User: The target is a DUF5655 domain-containing protein from Armatimonadota.

Target sequence: MMIPSLFEGRPKASEIYGSLVPVLNALGAHSVEEKKSSLHVVAGRAAFLGVHPRKDGLRLNLVLARQLAGPRVAKAEQVSAKRYHNEVDIKDVGEIDEELRAWISEAYSRVTSG

Starting nanobody, numbered sequentially: QVQLQESGGGLVQAGDSLRLSCAASGRTFSDLAMGWFRQAPGKEREFVAASGRKTYYADSVKGRFTISRNNAKNTVYLQMNSLKPEDTAVYYCVADSEELGKYAYMDMYWMYWGQGTQVTVSS

In silico complex, binder last:
């Protein structure tokens, strides 16, 4: 399920996504579903990460039990009593850091732990 | 941890009715939001109906499909009347422990998913 058409004209997004793939593979079992404008990364049948290519990078959607904060957090919105939709902008491969890996791991654990 | 099992799919003619069932197990969940999505070949998963504090239907099925539930059995049903070839899809039962409101239409926010049951409507 490579999504070359979704990333056409967006080489920075492709580059960042390529560097994100090993992070996802380190989490455990998952699959990638292609949507019209994004990828959904799924554990079992529950999505834990949305990947939206942008001209200047990626926007990640992380569903967590808390709001994220920080300069790269573009949106943090409550979707249900205990869950938040967090959108995080990544503009460079160097921004795939320990903090981002921890956030992604947290989202993965939420859907795989119960 | 919730397990969902769908039943009732099959091959029918346009104009026919079918009733899908989905039983939830693993924990007692009288307050579960429950619903249905479907996926036609080559298309994205699409919201069909949800039952929680409010009942929601996709515009394409409104008036033809009815969601109902038996909370004592942790079972949700989808009554599908006046079926059309466009209703051909794998139908997935979904559940969540929280009310999703406007996010009920988005597959990303539903925590629990069944294996799916095939519905085929021939013309």

Advisor: All structures and binding outcomes here are predicted by computation, not measured.

User: The first step is p.Tyr109Asp. In the binder's CDR3 loop, Tyr109 packs against target Val63 and Val79 and hydrogen-bonds to His85 and, through backbone, Arg83. What happens to binding?

Advisor: Predicted binding deteriorates sharply, and no reliable pose emerges. Aspartate probably cannot cover the valines, and burying its charge there would be costly.

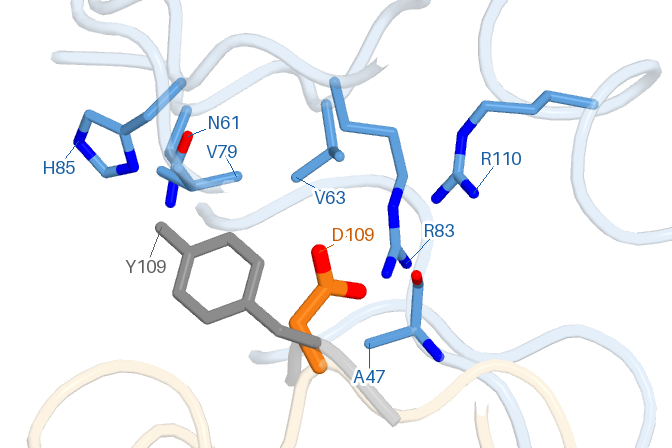
p.Tyr109Asp overlaid on the earlier pose near target Val63, Val79 and His85, with the old side chain gray, the new one orange and target residues blue. Each close-up shows one of several predicted models, with close polar atoms joined by dashes; some don't hold up in repeat predictions, and the text doesn't count them.

User: CDR3's Leu100 only grazes target Val79, Ser80 and Arg83. How does p.Leu100Lys alter the interaction?

Advisor: The modelled interaction is greatly diminished, leaving the binder's placement uncertain. Lysine may bring a positive charge too close to target Arg83.

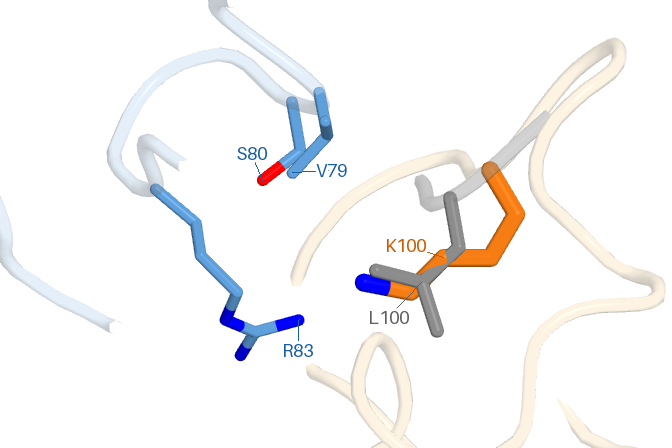
p.Leu100Lys beside target Val79, Ser80 and Arg83.

User: Tyr109 covers the target valines, and CDR3's Met111 rests on target Val111. Combining p.Tyr109Trp and p.Met111His would impair recognition. True?

Advisor: True, predicted recognition is impaired, with no dependable pose. Tryptophan may be too bulky or histidine too polar, but their effects cannot be separated.

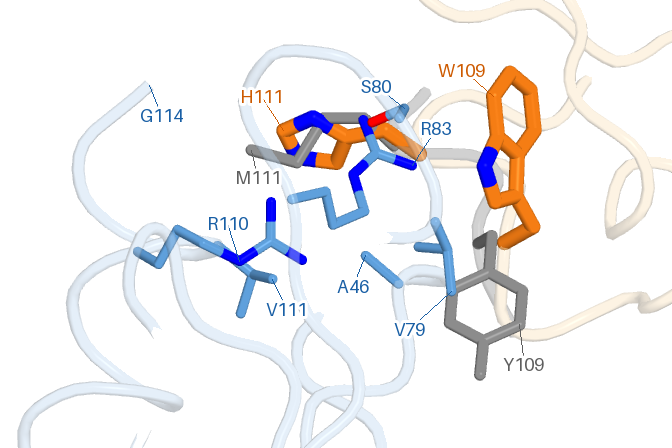
p.Tyr109Trp and p.Met111His near target Val79, Arg83 and Val111.

User: CDR3's Glu98 lies along target Ser80 to Lys82, hydrogen-bonding to Ser80 and the Lys82 backbone, and forms a salt bridge with Arg83. Does p.Glu98Met keep, gain or lose binding?

Advisor: It is expected to lose heavily, and the complex becomes uncertain. Methionine has similar reach but lacks the carboxylate that probably anchors this polar, positively charged stretch.

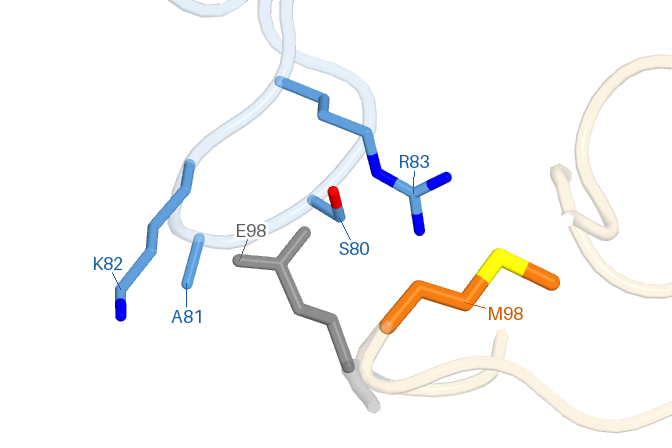
p.Glu98Met overlaid on the earlier pose beside target Ser80, Ala81, Lys82 and Arg83.

User: In CDR3, Asp96 forms a salt bridge with target Arg83, and Asp107 with target Lys35, near the like-charged Glu33. What happens with p.Asp96Gln plus p.Asp107Glu?

Advisor: Computed binding deteriorates severely, without a trustworthy pose. Glutamine removes the charge facing Arg83, while the longer glutamate may fit poorly between Lys35 and Glu33. Either could be responsible.

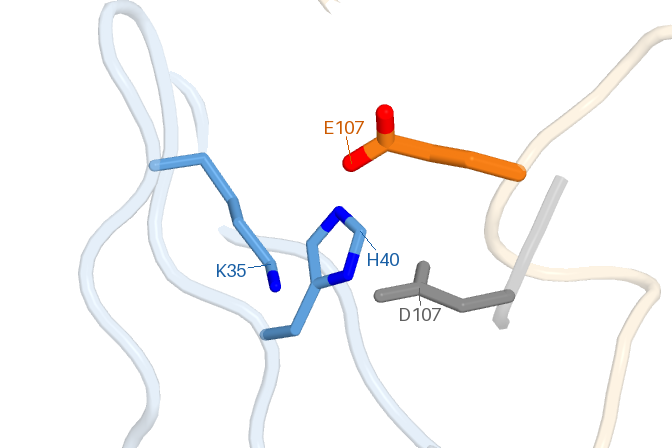
p.Asp107Glu near target Lys35 and His40.

User: CDR3's Met108 nestles against target His40, Ala47, Leu49 and Asn61. How does p.Met108Glu affect the interaction?

Advisor: It is greatly diminished in the prediction, which finds no convincing arrangement. This partly hydrophobic face of the target's strands probably needs nonpolar cover and tolerates a buried charge badly.

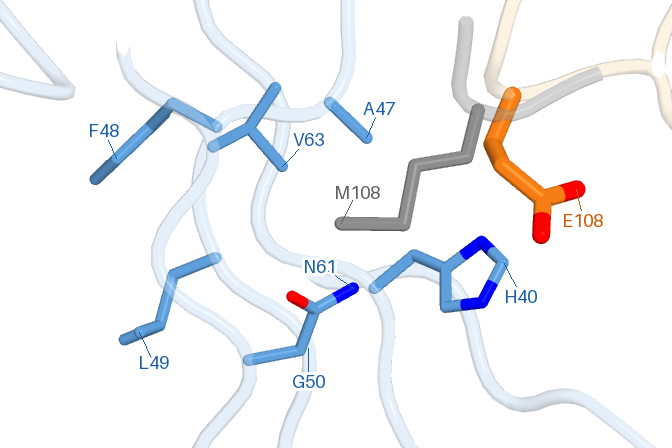
p.Met108Glu facing target His40, Ala47, Leu49 and Asn61.

User: CDR3's Tyr103 hydrogen-bonds to target Glu77 and leans on Val79. Would p.Tyr103Phe impair recognition?

Advisor: No, predicted recognition stays about steady. Phenylalanine loses the hydrogen bond but packs against Glu77 and Val79, suggesting that the ring matters more than the hydroxyl. The starting sequence remains the best design so far.

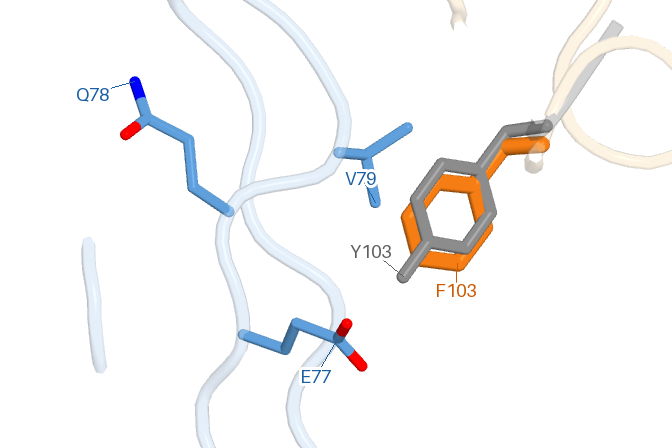
p.Tyr103Phe beside target Glu77, Gln78 and Val79.

User: Next, p.Tyr103Leu replaces that ring, and p.Tyr112Ile changes a CDR3 residue with no consistent target contact. Is binding kept, gained or lost?

Advisor: A large loss is predicted, with no settled pose. Leucine may be a poor substitute for a flat ring on target Val79, though Tyr112 could also be supporting the binder's loop.

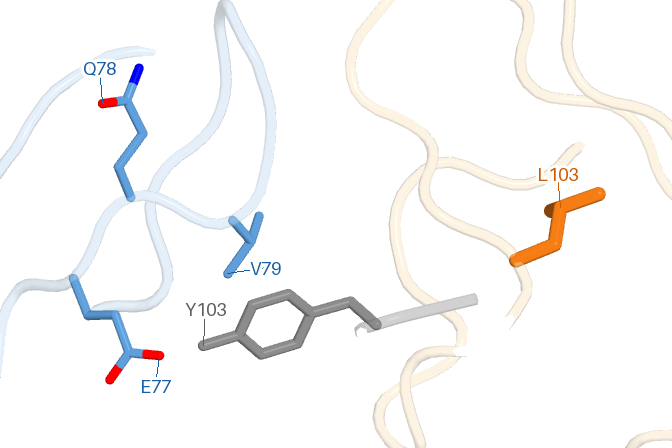
p.Tyr103Leu overlaid on the earlier pose near target Glu77, Gln78 and Val79.

User: Back at Met108, against target Leu49 and its neighbours, what does p.Met108Ala do?

Advisor: Predicted binding deteriorates sharply, and the binder cannot be placed reliably. Alanine adds no charge, so together with the glutamate result this suggests the site needs nonpolar bulk.

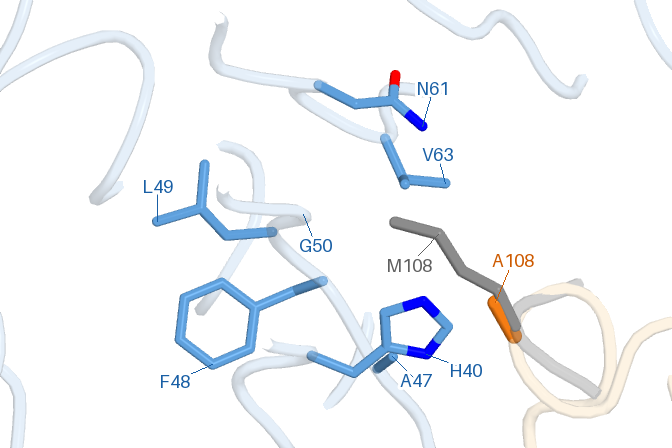
p.Met108Ala facing target His40, Ala47, Leu49 and Asn61.

User: How does p.Tyr103His, at the contact with target Glu77 and Val79, alter the interaction?

Advisor: The computed interaction is much diminished and its geometry unclear. Since phenylalanine is tolerated, histidine's ring is probably too small or too polar.

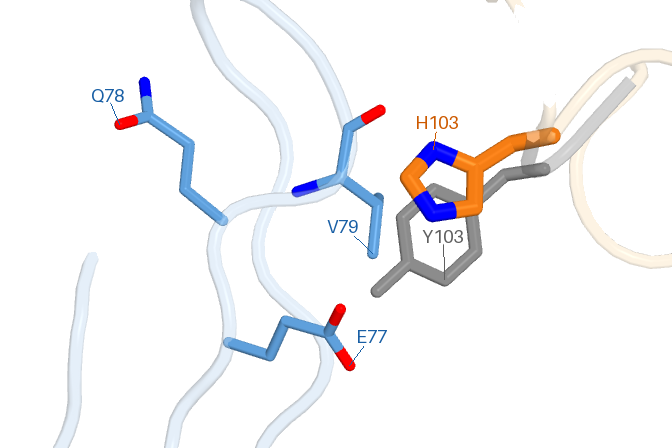
p.Tyr103His beside target Glu77, Gln78 and Val79.

User: Tyr109 spans target Val63, Val79 and His85, and p.Tyr109His would impair recognition. True?

Advisor: True, predicted recognition suffers badly, and no credible pose appears. Histidine, like aspartate, may be too short and polar to cover the valines while reaching His85.

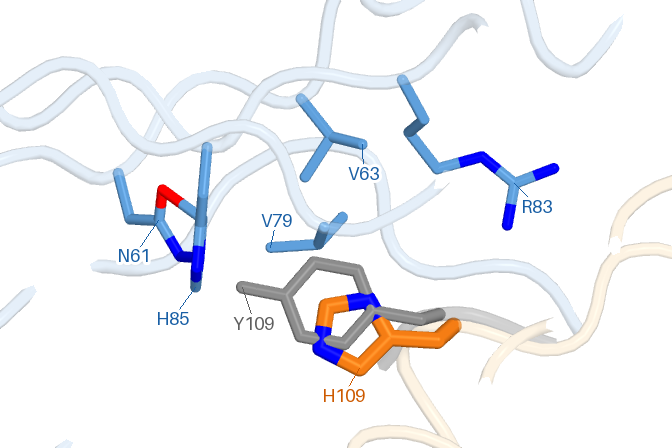
p.Tyr109His among target Val63, Val79, Arg83 and His85.

User: Met111 touches target Val111. Should p.Met111Asp keep, gain or lose binding?

Advisor: It is expected to lose a great deal, with the pose left in doubt. A short, charged side chain probably suits this nonpolar contact on the target's helix poorly.

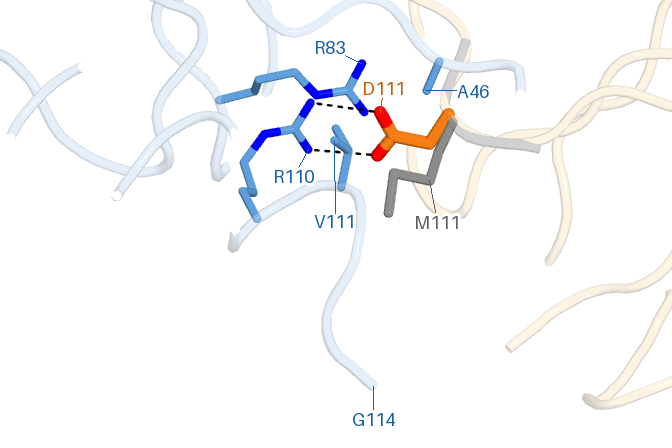
p.Met111Asp near target Ala46, Arg110, Val111 and Gly114.

User: In CDR3, Ser97 makes no lasting target contact, and Leu100 brushes target Val79, Ser80 and Arg83. What happens with p.Ser97Leu plus p.Leu100Phe?

Advisor: Predicted binding improves greatly, making this the best design so far. Phe100 packs against those target residues, while Leu97 makes no steady contact. Binder Tyr103 gains packing on target Glu77, and Met108 on Val63. Binder Glu98 trades its Arg83 salt bridge for packing and stops packing on Ala81, and Tyr109 loses its backbone bond to Arg83.

The broad ring plausibly fills space that leucine leaves open, but Leu97 may help shape the loop, so neither earns sole credit. Both carry forward.

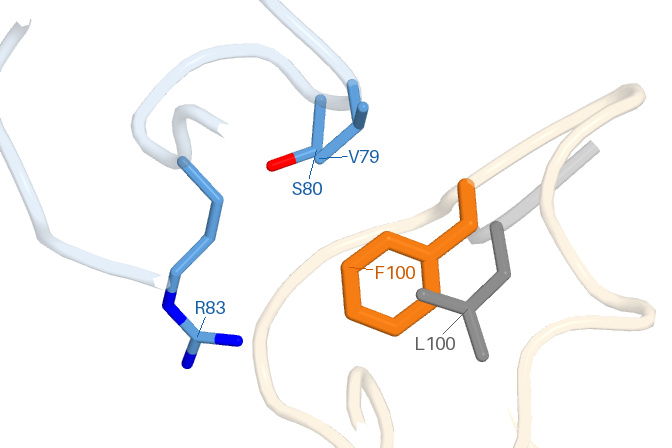
p.Leu100Phe beside target Val79, Ser80 and Arg83.

User: In this design, CDR3's Lys102 has no regular target contact, and Met111 skims target Ala46, Arg83, Arg110, Val111 and Gly114. How do p.Lys102Glu and p.Met111Gly together alter the interaction?

Advisor: The modelled interaction is greatly diminished. Glu102 makes no steady contact, and Gly111 just grazes target Arg45 and Ala46. Binder Phe100 stops packing on target Val79, binder Arg45 nears the like-charged target Lys35, and Glu98 loses its Arg83 packing and a bond to the Ala81 backbone. The Glu98 salt bridge and Tyr109 backbone bond to Arg83 return, yet do not compensate. Glycine may loosen the loop, though the charge reversal could also contribute.

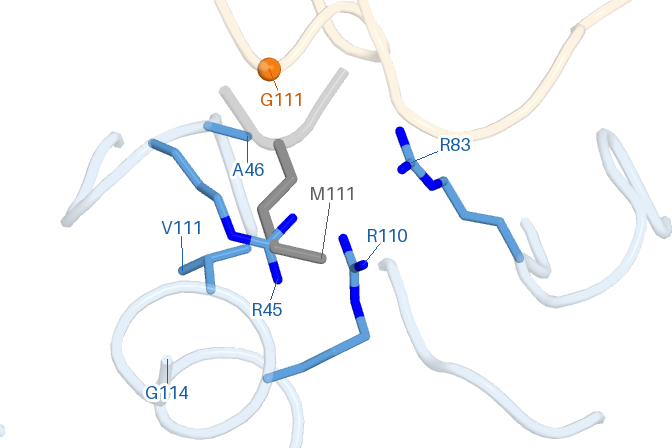
p.Met111Gly near target Arg45, Ala46 and Val111.

User: Binder Phe100 covers target Val79, Ser80 and Arg83, and Tyr103 contacts Glu77 and Val79. Would p.Phe100Asn with p.Tyr103Leu impair recognition?

Advisor: Yes, severely in the prediction, which yields no dependable complex. Removing both rings probably uncovers Val79, although each replacement's share is unknown.

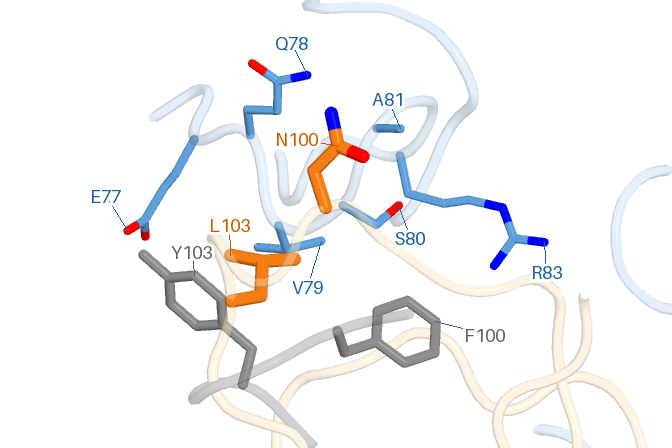
p.Phe100Asn and p.Tyr103Leu overlaid on the earlier pose near target Glu77, Val79, Ser80 and Arg83.

User: Met34, in the binder's CDR1, has no steady contact with the target. Does p.Met34Phe keep, gain or lose binding?

Advisor: It is predicted to gain, and carries forward in the best design so far. Phe34 makes no steady contact either, but binder Tyr109 recovers its backbone bond to target Arg83, and Tyr112 hydrogen-bonds to the target Gly114 backbone. The effect is presumably indirect, perhaps through core packing that positions CDR3.

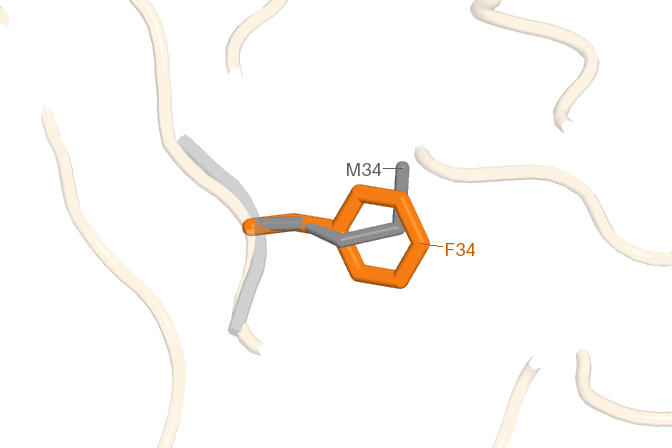
p.Met34Phe, with no target residue close enough to be drawn.

User: Phe100 lies on target Val79, Ser80 and Arg83, while Tyr109 engages Val63, Val79, Arg83 and His85. What happens with p.Phe100His plus p.Tyr109Trp?

Advisor: Predicted binding deteriorates sharply, with no reliable placement. Histidine may be too polar or tryptophan too large, so simply keeping aromatic rings appears insufficient.

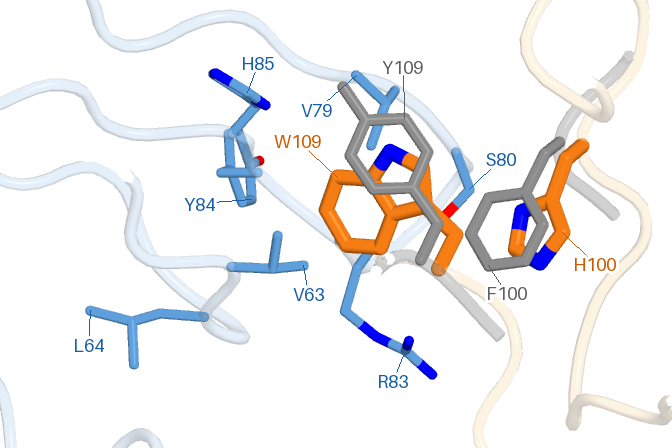
p.Phe100His and p.Tyr109Trp overlaid on the earlier pose near target Val63, Val79, Arg83 and His85.

User: Which design is best overall?

Advisor: The one carrying p.Met34Phe, p.Ser97Leu and p.Leu100Phe. It is predicted to bind far better than the start, with a confidently modelled interface.

Final sequence: QVQLQESGGGLVQAGDSLRLSCAASGRTFSDLAFGWFRQAPGKEREFVAASGRKTYYADSVKGRFTISRNNAKNTVYLQMNSLKPEDTAVYYCVADLEEFGKYAYMDMYWMYWGQGTQVTVSS

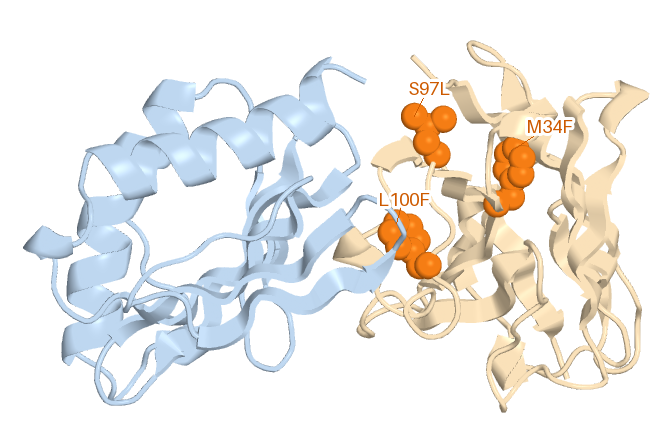
The final complex, with the target pale blue, the binder pale orange and side chains that differ from the start as orange spheres.

User: What does this target want from a binder?

Advisor: The predictions favor nonpolar cover for its strands. Binder Met108 supplies bulk against target Leu49, Asn61 and Val63, while Phe100, Tyr103 and Tyr109 surround Val79. Position 103 accepts tyrosine or phenylalanine, whereas 109 fares best as tyrosine, which also bonds to target His85.

Around that patch, they favor keeping the binder's acids: Glu98 along target Ser80 to Lys82, Asp96 facing Arg83 and Asp107 facing Lys35, though the aspartates are only tested together. In the binder's framework, Glu44 meets target Lys35 and Lys36, Arg45 pairs with Glu33, and Trp113 and Gln115 rest on target Arg45, all untested. They also favor keeping binder Met111, Phe34 and, alongside Phe100, Leu97.

The replacements to avoid, on these predictions, are lysine at 100, acids at 108, 109 or 111, histidine at 103 or 109, a small side chain at 108 and losing the carboxylate at 98.